# Shaping a nanobody against a Paenibacillus endospore appendage protein

The starting design is a nanobody with no well-defined predicted position on its target, an endospore appendages core domain-containing protein from Paenibacillus. Nothing here is measured: structures and outcomes alike are computed.

Target sequence: MLASGRIFQRCGEAARIYYEAPDAPASAIVRIDNDTRCTMVVRIEQQRGRELGGTVEQGQQVSFAAPSLIRVKIECPGSSGICKGFYRIQLLR

Starting nanobody: QVQLQESGGGLVQAGGSLRLSCAASGNISSLLYIGWYRQAPGKEREFVAAIFNTGKTAYADSVKGRFTISRDNAKNTVYLQMNSLKPEDTAVYYCASNVGDYWGQGTQVTVSS

Folding the sequences together gives this model.
Amino acid sequence: MLASGRIFQRCGEAARIYYEAPDAPASAIVRIDNDTRCTMVVRIEQQRGRELGGTVEQGQQVSFAAPSLIRVKIECPGSSGICKGFYRIQLLR
Amino acid sequence: QVQLQESGGGLVQAGGSLRLSCAASGNISSLLYIGWYRQAPGKEREFVAAIFNTGKTAYADSVKGRFTISRDNAKNTVYLQMNSLKPEDTAVYYCASNVGDYWGQGTQVTVSS
């Protein structure tokens, strides 16, 4: 099962939720594509284990493996401008 | 949880310098960046500078060349060195991070002409 969508927010805006598990946490591969100059900071909340995350620079595509995914949040610390990209969440099983 | 505490604000003449500090405590291993934002009265909060866990830095165009962000890992503290201050730099400066939507209480910086 795949969840995907457009990332669209202002650089410097507070973190925004792009995915929230509808019921139980699931194992997933989260891919983030950054089409903008602002660094994307990806935060992956899990029911079990620590919050995962990392930075995605302009033009990069980064994947994260999340054994018990609850929520995907993205913020884009930086100057004014638009933080754009795509997210894809491949649920496993 | 991560707690952030700002300090170092004050009154300074134009052309002067100040160094702001942001001390981080708690579950700091989850930090991806620590940054500074500022807000002048009646204006929206704006990005100033950030330092990422990779060591990369980012600056707003209005402060580039005058401000330097740095990190002391031993003290879990981020510094904003502000040189060549201008009256338009007058604002409350806030420390922020990727953990939670927590903003510090802020530290006032006032630059007189």
């Amino acid at each position: 099962m795949l969840a995907s969508g457009r990332i669209f927010q202002r650089c410097g805006e507070a973190a925004r939720i792009y995915y929230e598990a509808p019921d139980a946490p699931a194992s997933a591969i989260v891919r983030i594509d950054n089409d903008t100059r602002c660094t994307m900071v990806v935060r992956i909340e899990q029911q079990r284990g620590r919050e995962l995350g990392g930075t995605v620079e302009q033009g990069q595509q980064v994947s994260f493996a999340a054994p018990s995914l609850i929520r995907v949040k993205i913020e884009c610390p930086g100057s004014s401008g638009i933080c754009k990209g795509f997210y894809r969440i491949q649920l496993l099983r | 949880q991560v707690q952030l505490q700002e300090s170092g604000g004050g009154l300074v003449q134009a052309g002067g310098s100040l160094r702001l500090s942001c001390a981080a405590s708690g579950n700091i291993s989850s930090l991806l960046y620590i940054g500074w934002y500022r807000q002048a009265p009646g204006k929206e909060r704006e990005f100033v500078a950030a330092i990422f866990n990779t060591g990369k830095t980012a600056y707003a165009d209005s402060v580039k060349g005058r401000f330097t962000i740095s990190r002391d890992n031993a003290k879990n503290t981020v510094y904003l060195q502000m040189n060549s201050l201008k009256p338009e730099d007058t604002a409350v400066y806030y420390c922020a991070s990727n953990v939670g939507d927590y903003w510090g209480q802020g530290t006032q910086v006032t630059v007189s002409s």

Residues are numbered sequentially along each chain, not by an antibody scheme. Every replacement is in the nanobody, and each mutant is built on, and compared with, the current lead, the best design so far.

## Thr57Ile

Thr57, in CDR2, has no assignable partner in the unsettled starting complex. What does isoleucine do in its place?

The replacement is predicted to be beneficial, and this mutant becomes the current lead. Ile57 makes no consistent contact with the target, so contacts do not explain the gain.

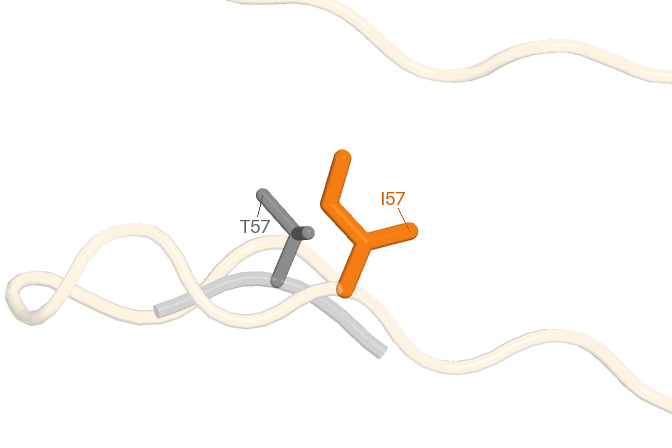
Thr57Ile is shown with the old side chain gray and the new one orange; target residues, blue in other close-ups, are too distant to appear. The close-ups each come from a single predicted structure, whose polar contacts are dashed; the text follows the consensus of the predictions, so the two can differ.

## Phe52Gln

Phe52, in CDR2, rests against the target's Thr39 and Pro77. How does polar glutamine compare?

Predicted affinity falls sharply, so Phe52 stays. The nanobody can no longer be placed reliably, which suggests that this patch needs the ring's broad, nonpolar face.

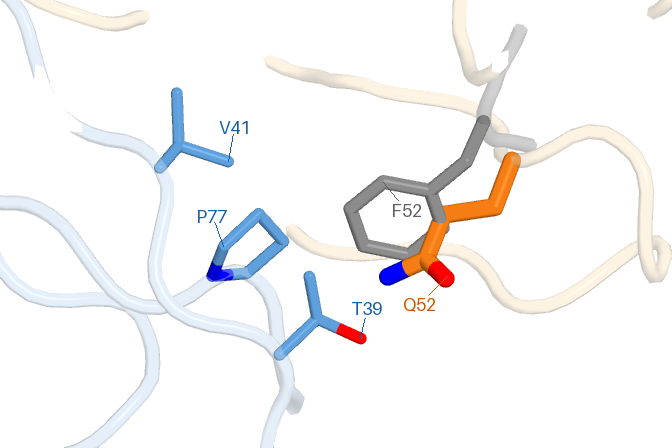
Phe52Gln is shown beside target Thr39, Val41 and Pro77.

## Leu32Thr

Leu32, in CDR1, covers the target's Val41, Gly53 and Gly54. What happens with the smaller threonine?

The mutant is predicted to bind far worse and is dropped. Its position becomes uncertain. Glycines leave a strand's backbone exposed, and leucine probably covers that flat surface better than a short, polar side chain.

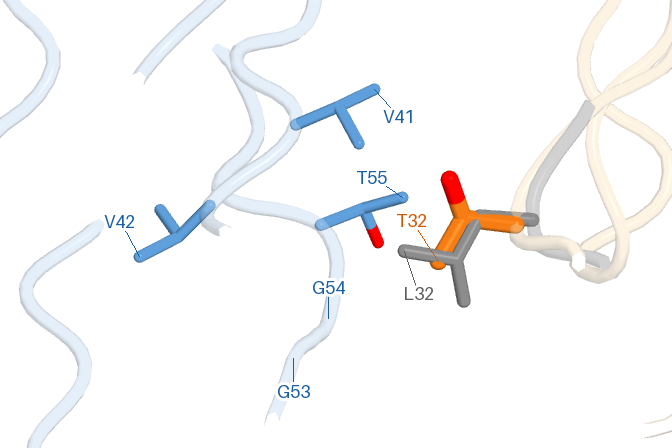
Leu32Thr is shown with target Val41, Gly53, Gly54 and their neighbours.

## Ser97Gln and Val99Asn

In CDR3, Ser97 grazes the target's Glu75, and Val99 grazes its Arg43. What do two amide side chains change?

Predicted binding is improved, and both replacements enter the current lead. Gln97 hydrogen-bonds through its backbone to target Arg43. Asn99 hydrogen-bonds to the backbone of target Gly12, lies against Ala14, and uses its own backbone to bond with Glu75.

Elsewhere, Leu32 gains contact with target Arg43, and Phe52 with target Val41, while Arg43 loses a hydrogen bond to the nanobody's Asn98 backbone and a salt bridge to its Asp101. The loop seems to settle differently, and neither replacement can be credited alone.

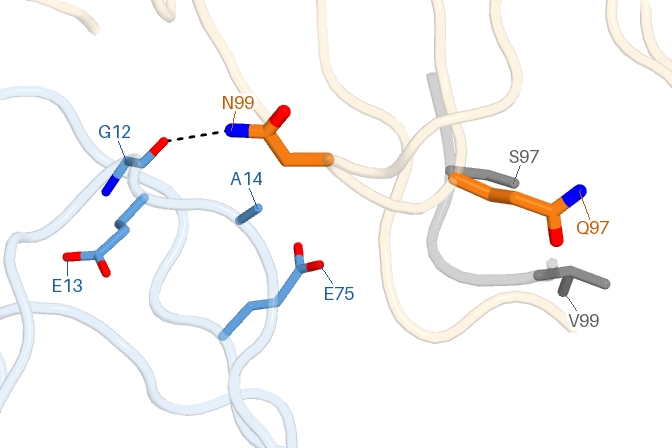
Ser97Gln and Val99Asn are shown near target Gly12, Glu13, Ala14 and Glu75, with the old binder laid onto the new pose.

## Tyr33Val and Tyr59Lys

Tyr33, in CDR1, lies against target Val41, Glu75 and Pro77 and hydrogen-bonds to Glu75. Tyr59, in CDR2, only brushes target Ser79. What follows when they become valine and lysine?

Predicted binding is greatly reduced, and both tyrosines stay. No dependable arrangement emerges. Losing Tyr33's ring and hydroxyl is the likelier cause, though the pair leaves this unproven.

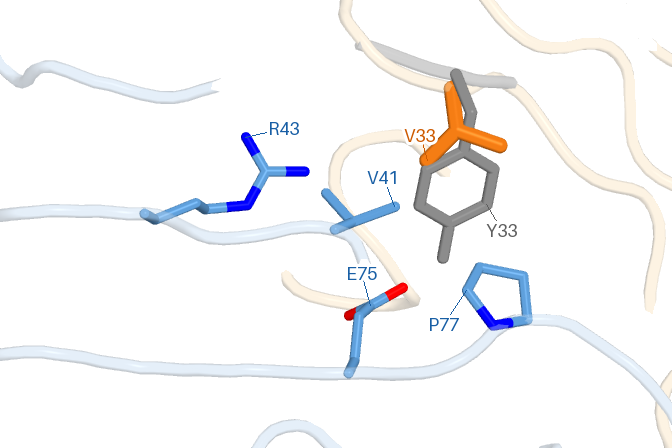
Tyr33Val is laid onto the earlier pose, beside target Val41, Arg43, Glu75 and Pro77.

## Ile34Met and Gln97Ser

Ile34, in CDR1, has no regular target partner, while Gln97's backbone bonds to target Arg43. How does methionine at 34 fare alongside a return to serine at 97?

The pair is predicted to be deleterious and is not kept. Neither new residue holds a target contact. Asn99 trades target Gly12 and Ala14 for packing against Ala15, Arg43 and Glu75, and Leu32 loses Arg43. A shift in CDR3 may be responsible, but either replacement could contribute.

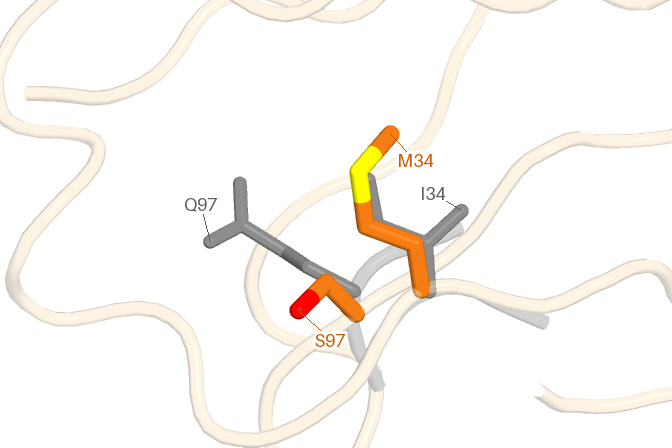
Ile34Met and Gln97Ser are shown with no target residue near enough to draw.

## Asn98Glu

Asn98, in CDR3, skims the target's Arg43 and Glu75. What does a negative charge do near these oppositely charged residues?

Predicted affinity rises, and Glu98 joins the current lead. It lies against target Ala15, Arg43 and Lys73, forming salt bridges with the last two. Its extra reach and complementary charge probably account for the gain.

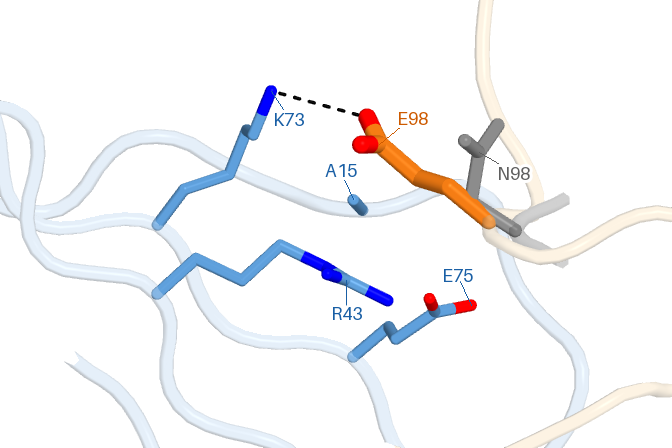
Asn98Glu is shown among target Ala15, Arg43, Lys73 and Glu75.

## Lys56Gln

Lys56, in CDR2, hydrogen-bonds to target Thr39 and forms a salt bridge with target Glu57. What if it becomes uncharged glutamine?

This is predicted to be strongly deleterious, so lysine remains. The complex loses its defined arrangement. Glutamine can hydrogen-bond but cannot form a salt bridge, so the charge probably matters.

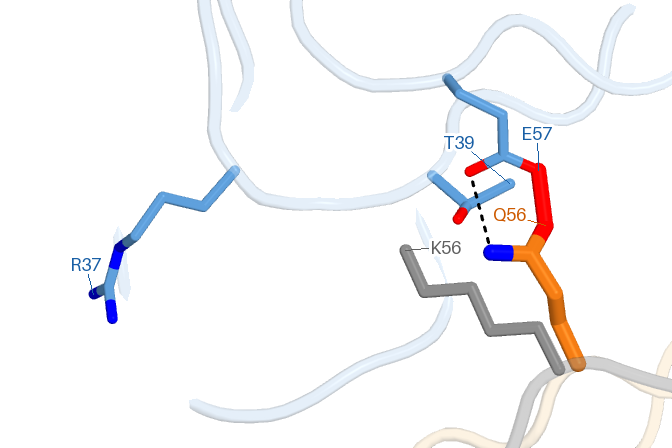
Lys56Gln is shown beside target Arg37, Thr39 and Glu57.

## Leu32Tyr and Phe52Leu

Leu32 now contacts target Val41, Arg43, Gly53 and Gly54, and Phe52 contacts target Thr39, Val41 and Pro77. What if the first gains a ring and the second gives one up?

Predicted affinity falls steeply, and the current lead stands. The mutant has no clear placement. Tyrosine may crowd one patch, or leucine may underfill the other; the effects cannot be separated.

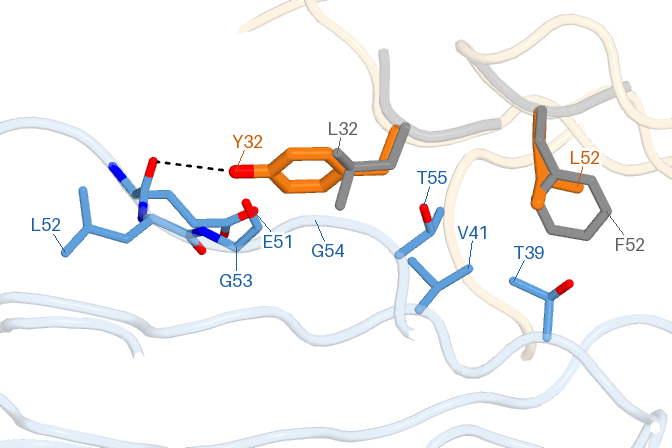
Leu32Tyr and Phe52Leu are shown with target residues including Thr39, Val41, Gly53 and Gly54.

## Leu32Thr with the revised CDR3

With CDR3 changed, Leu32 reaches target Arg43 as well as Val41 and the two glycines. How does threonine fare in this setting?

Predicted binding is again greatly reduced, and leucine is retained. Thr32 keeps only target Gly54, supporting the idea that it is too short to span the patch.

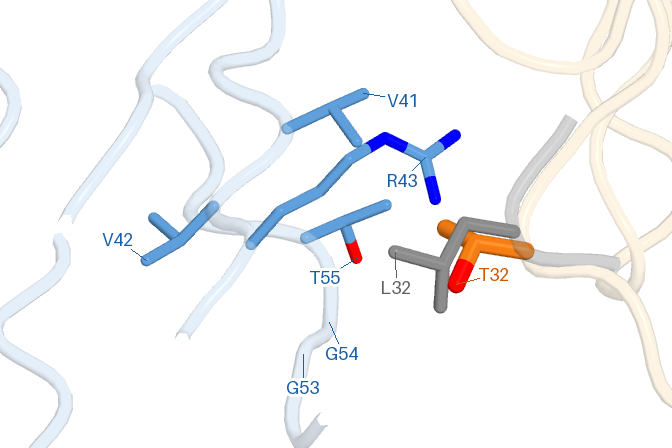
Leu32Thr is shown with target residues including Val41, Arg43, Gly53 and Gly54.

## Ile34Val

Ile34 makes no lasting contact with the target. What comes of trimming it by a carbon?

The replacement is predicted to be neutral and is not carried forward. Val34 also lacks a target partner, which probably explains the tolerance.

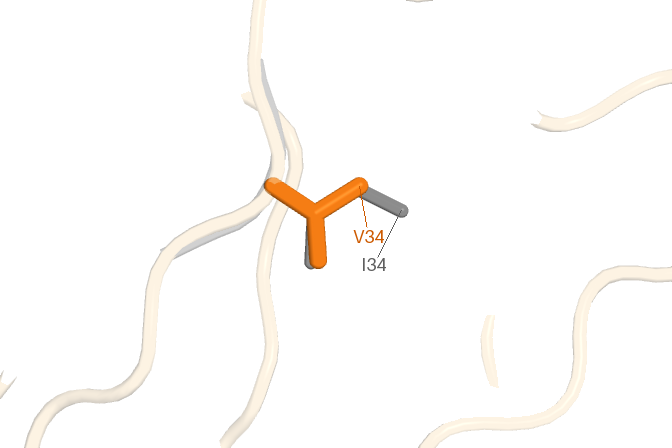
Ile34Val is shown with no target residue in drawing range.

## Phe52Ser and Thr54Leu

Phe52 covers target Thr39, Val41 and Pro77, while its CDR2 neighbour Thr54 just reaches target Thr55. What does moving nonpolar bulk from 52 to 54 do?

The mutant is predicted to bind far worse and is set aside. Its placement is unresolved. Loss of the ring is a plausible cause, given Phe52Gln, though Leu54 may contribute.

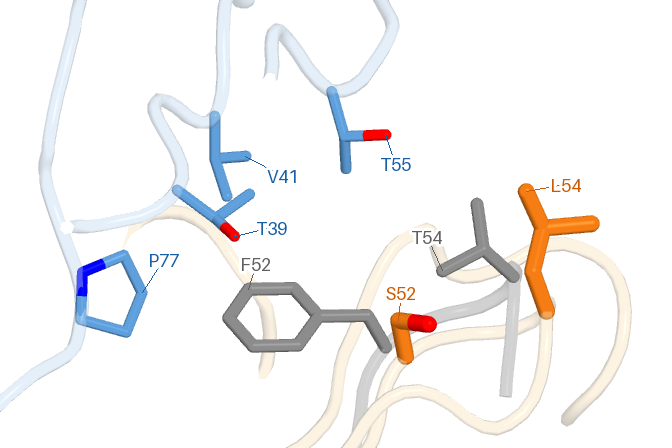
Phe52Ser and Thr54Leu are laid onto the earlier pose, near target Thr39, Val41, Thr55 and Pro77.

## Phe52Ala

What if Phe52 alone changes, offering target Thr39, Val41 and Pro77 a small but still nonpolar alanine?

Predicted affinity falls a long way, and Phe52 is kept. The nanobody finds no settled position, suggesting that nonpolar character without size is insufficient here.

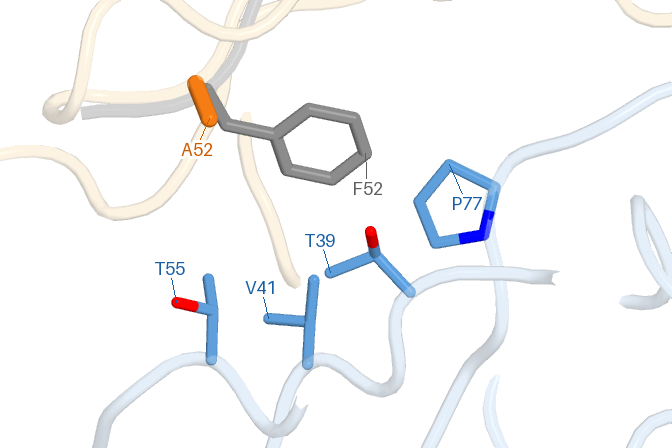
Phe52Ala is laid onto the earlier pose, near target Thr39, Val41, Thr55 and Pro77.

## Tyr59Pro

Tyr59 makes only glancing contact with target Ser79. What is the effect of proline, which constrains the backbone?

Predicted binding is essentially unchanged, and the current lead stays. Pro59 brushes Ser79 too. The ring seems dispensable, which points further toward Tyr33Val in the earlier pair, although Lys59 is untested alone.

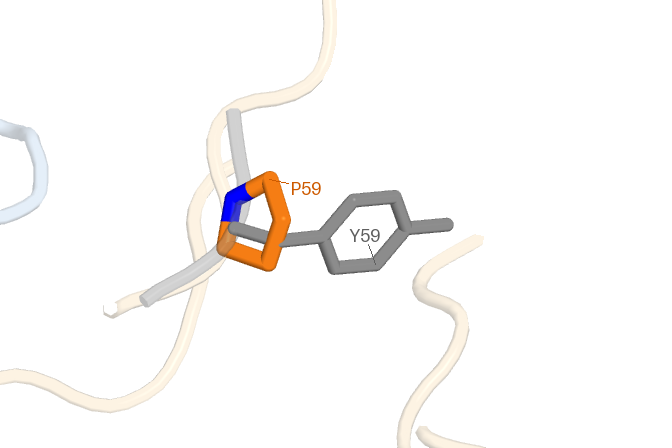
Tyr59Pro is shown with no target residue close enough to draw.

## Leu32Trp and Asn99Leu

Leu32 spans target Val41, Arg43 and the two glycines. Asn99 touches target Ala14 and hydrogen-bonds with Gly12, Ala15 and Glu75. What do a large ring and a nonpolar side chain bring to these sites?

Together they are predicted to be strongly deleterious, and neither is kept. Yet Trp32 retains leucine's partners, adds target Leu52 and hydrogen-bonds to target Glu51. Leu99 lies along target Gly12, Glu13 and Ala14 and keeps the Glu75 bond, but loses those to Gly12 and Ala15. Glu98 also loses target Ala15. The lost bonds, or the cost of fitting tryptophan, may outweigh the added contacts.

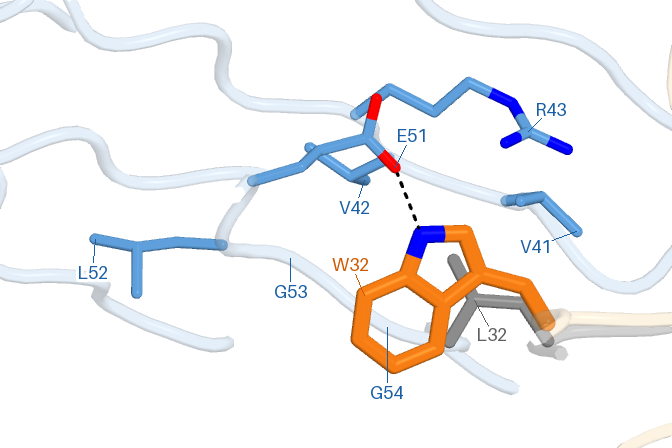
Leu32Trp is shown with target residues including Val41, Arg43, Glu51 and Leu52.

## Leu32His

How does histidine's compact ring do on Leu32's patch of target Val41, Arg43, Gly53 and Gly54?

The mutant is predicted to bind much worse, so Leu32 remains. No reliable arrangement is found. A polar, rigid ring probably matches this surface less well than leucine's nonpolar branch.

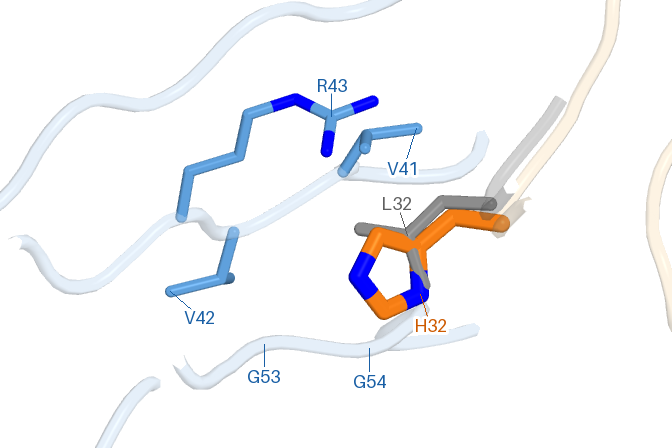
Leu32His is shown beside target Val41, Val42, Arg43, Gly53 and Gly54.

## Asn53Ser

Asn53, in CDR2, lightly touches target Thr55. Does shortening it to serine matter?

Predicted binding is about unchanged, and Asn53 stays. Ser53 has no persistent target partner, so the original contact probably contributes little.

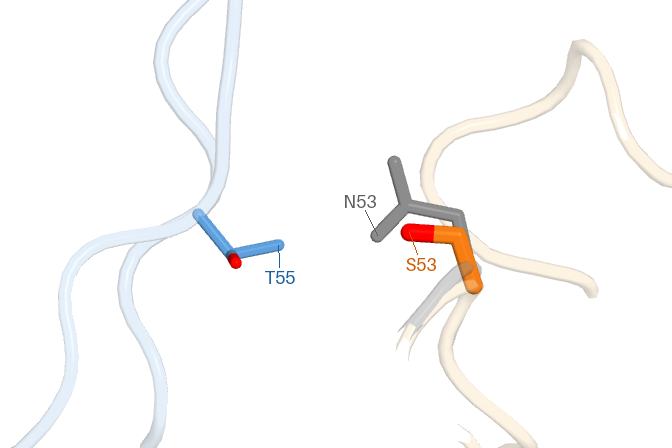
Asn53Ser is shown beside target Thr55.

## Asn99Tyr

Asn99 sits against target Ala14, with hydrogen bonds to Gly12, Ala15 and Glu75. What happens when tyrosine takes over?

Predicted binding is reduced, and asparagine is retained. Like leucine, Tyr99 lies along target Gly12, Glu13 and Ala14 and keeps only the Glu75 bond. The nanobody's Glu98 also comes close to target Glu75. Lost hydrogen bonds and repulsion between like charges are both plausible causes.

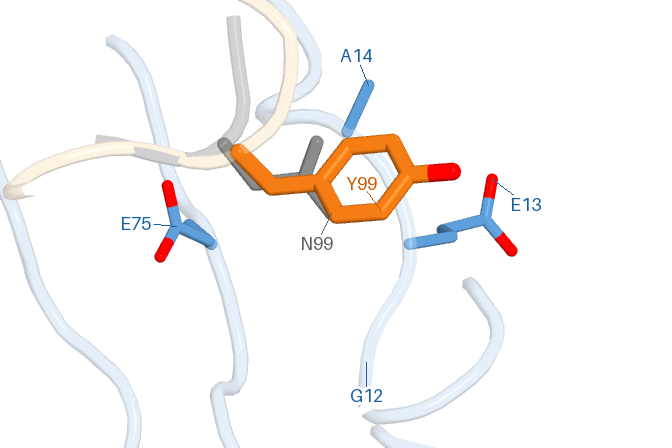
Asn99Tyr is shown with target Gly12, Glu13, Ala14 and Glu75.

## What this target wants from a binder

The best design overall carries Thr57Ile, Ser97Gln, Asn98Glu and Val99Asn. It is predicted to bind far better than the start, with a confidently modelled interface.

Final nanobody: QVQLQESGGGLVQAGGSLRLSCAASGNISSLLYIGWYRQAPGKEREFVAAIFNTGKIAYADSVKGRFTISRDNAKNTVYLQMNSLKPEDTAVYYCAQENGDYWGQGTQVTVSS

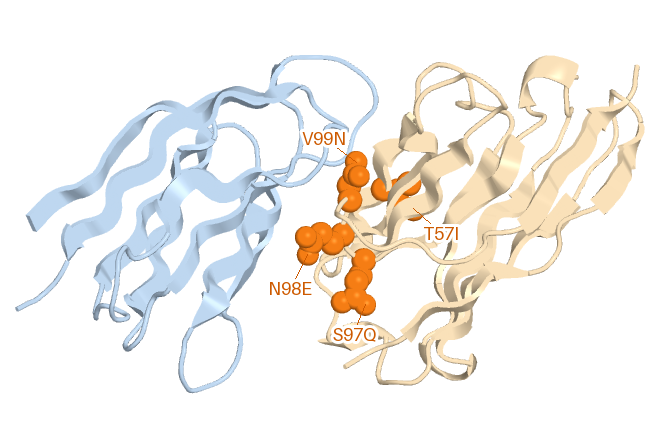
The whole final complex is shown with the target pale blue, the binder pale orange and the side chains that differ from the start as orange spheres.

The predictions favor a nonpolar core around target Val41: leucine at nanobody position 32, phenylalanine at 52 and probably tyrosine at 33, which also hydrogen-bonds to target Glu75. Framework Phe47, never varied, extends this surface over target Pro77, Gly78 and Ser79.

Around that core, they favor matched charges, with Lys56 facing target Glu57 and Glu98 facing target Arg43 and Lys73. They also favor a compact, hydrogen-bonding Asn99 against the target's Gly12 to Ala15 loop, accompanied by Gln97. Ile57 is favored for no evident structural reason, while positions 34, 53 and 59 tolerate the single replacements tried.

The predictions argue against shrinking Phe52, putting short polar side chains or rings at 32, removing the charge at 56, and trading Asn99's hydrogen bonds for bulk.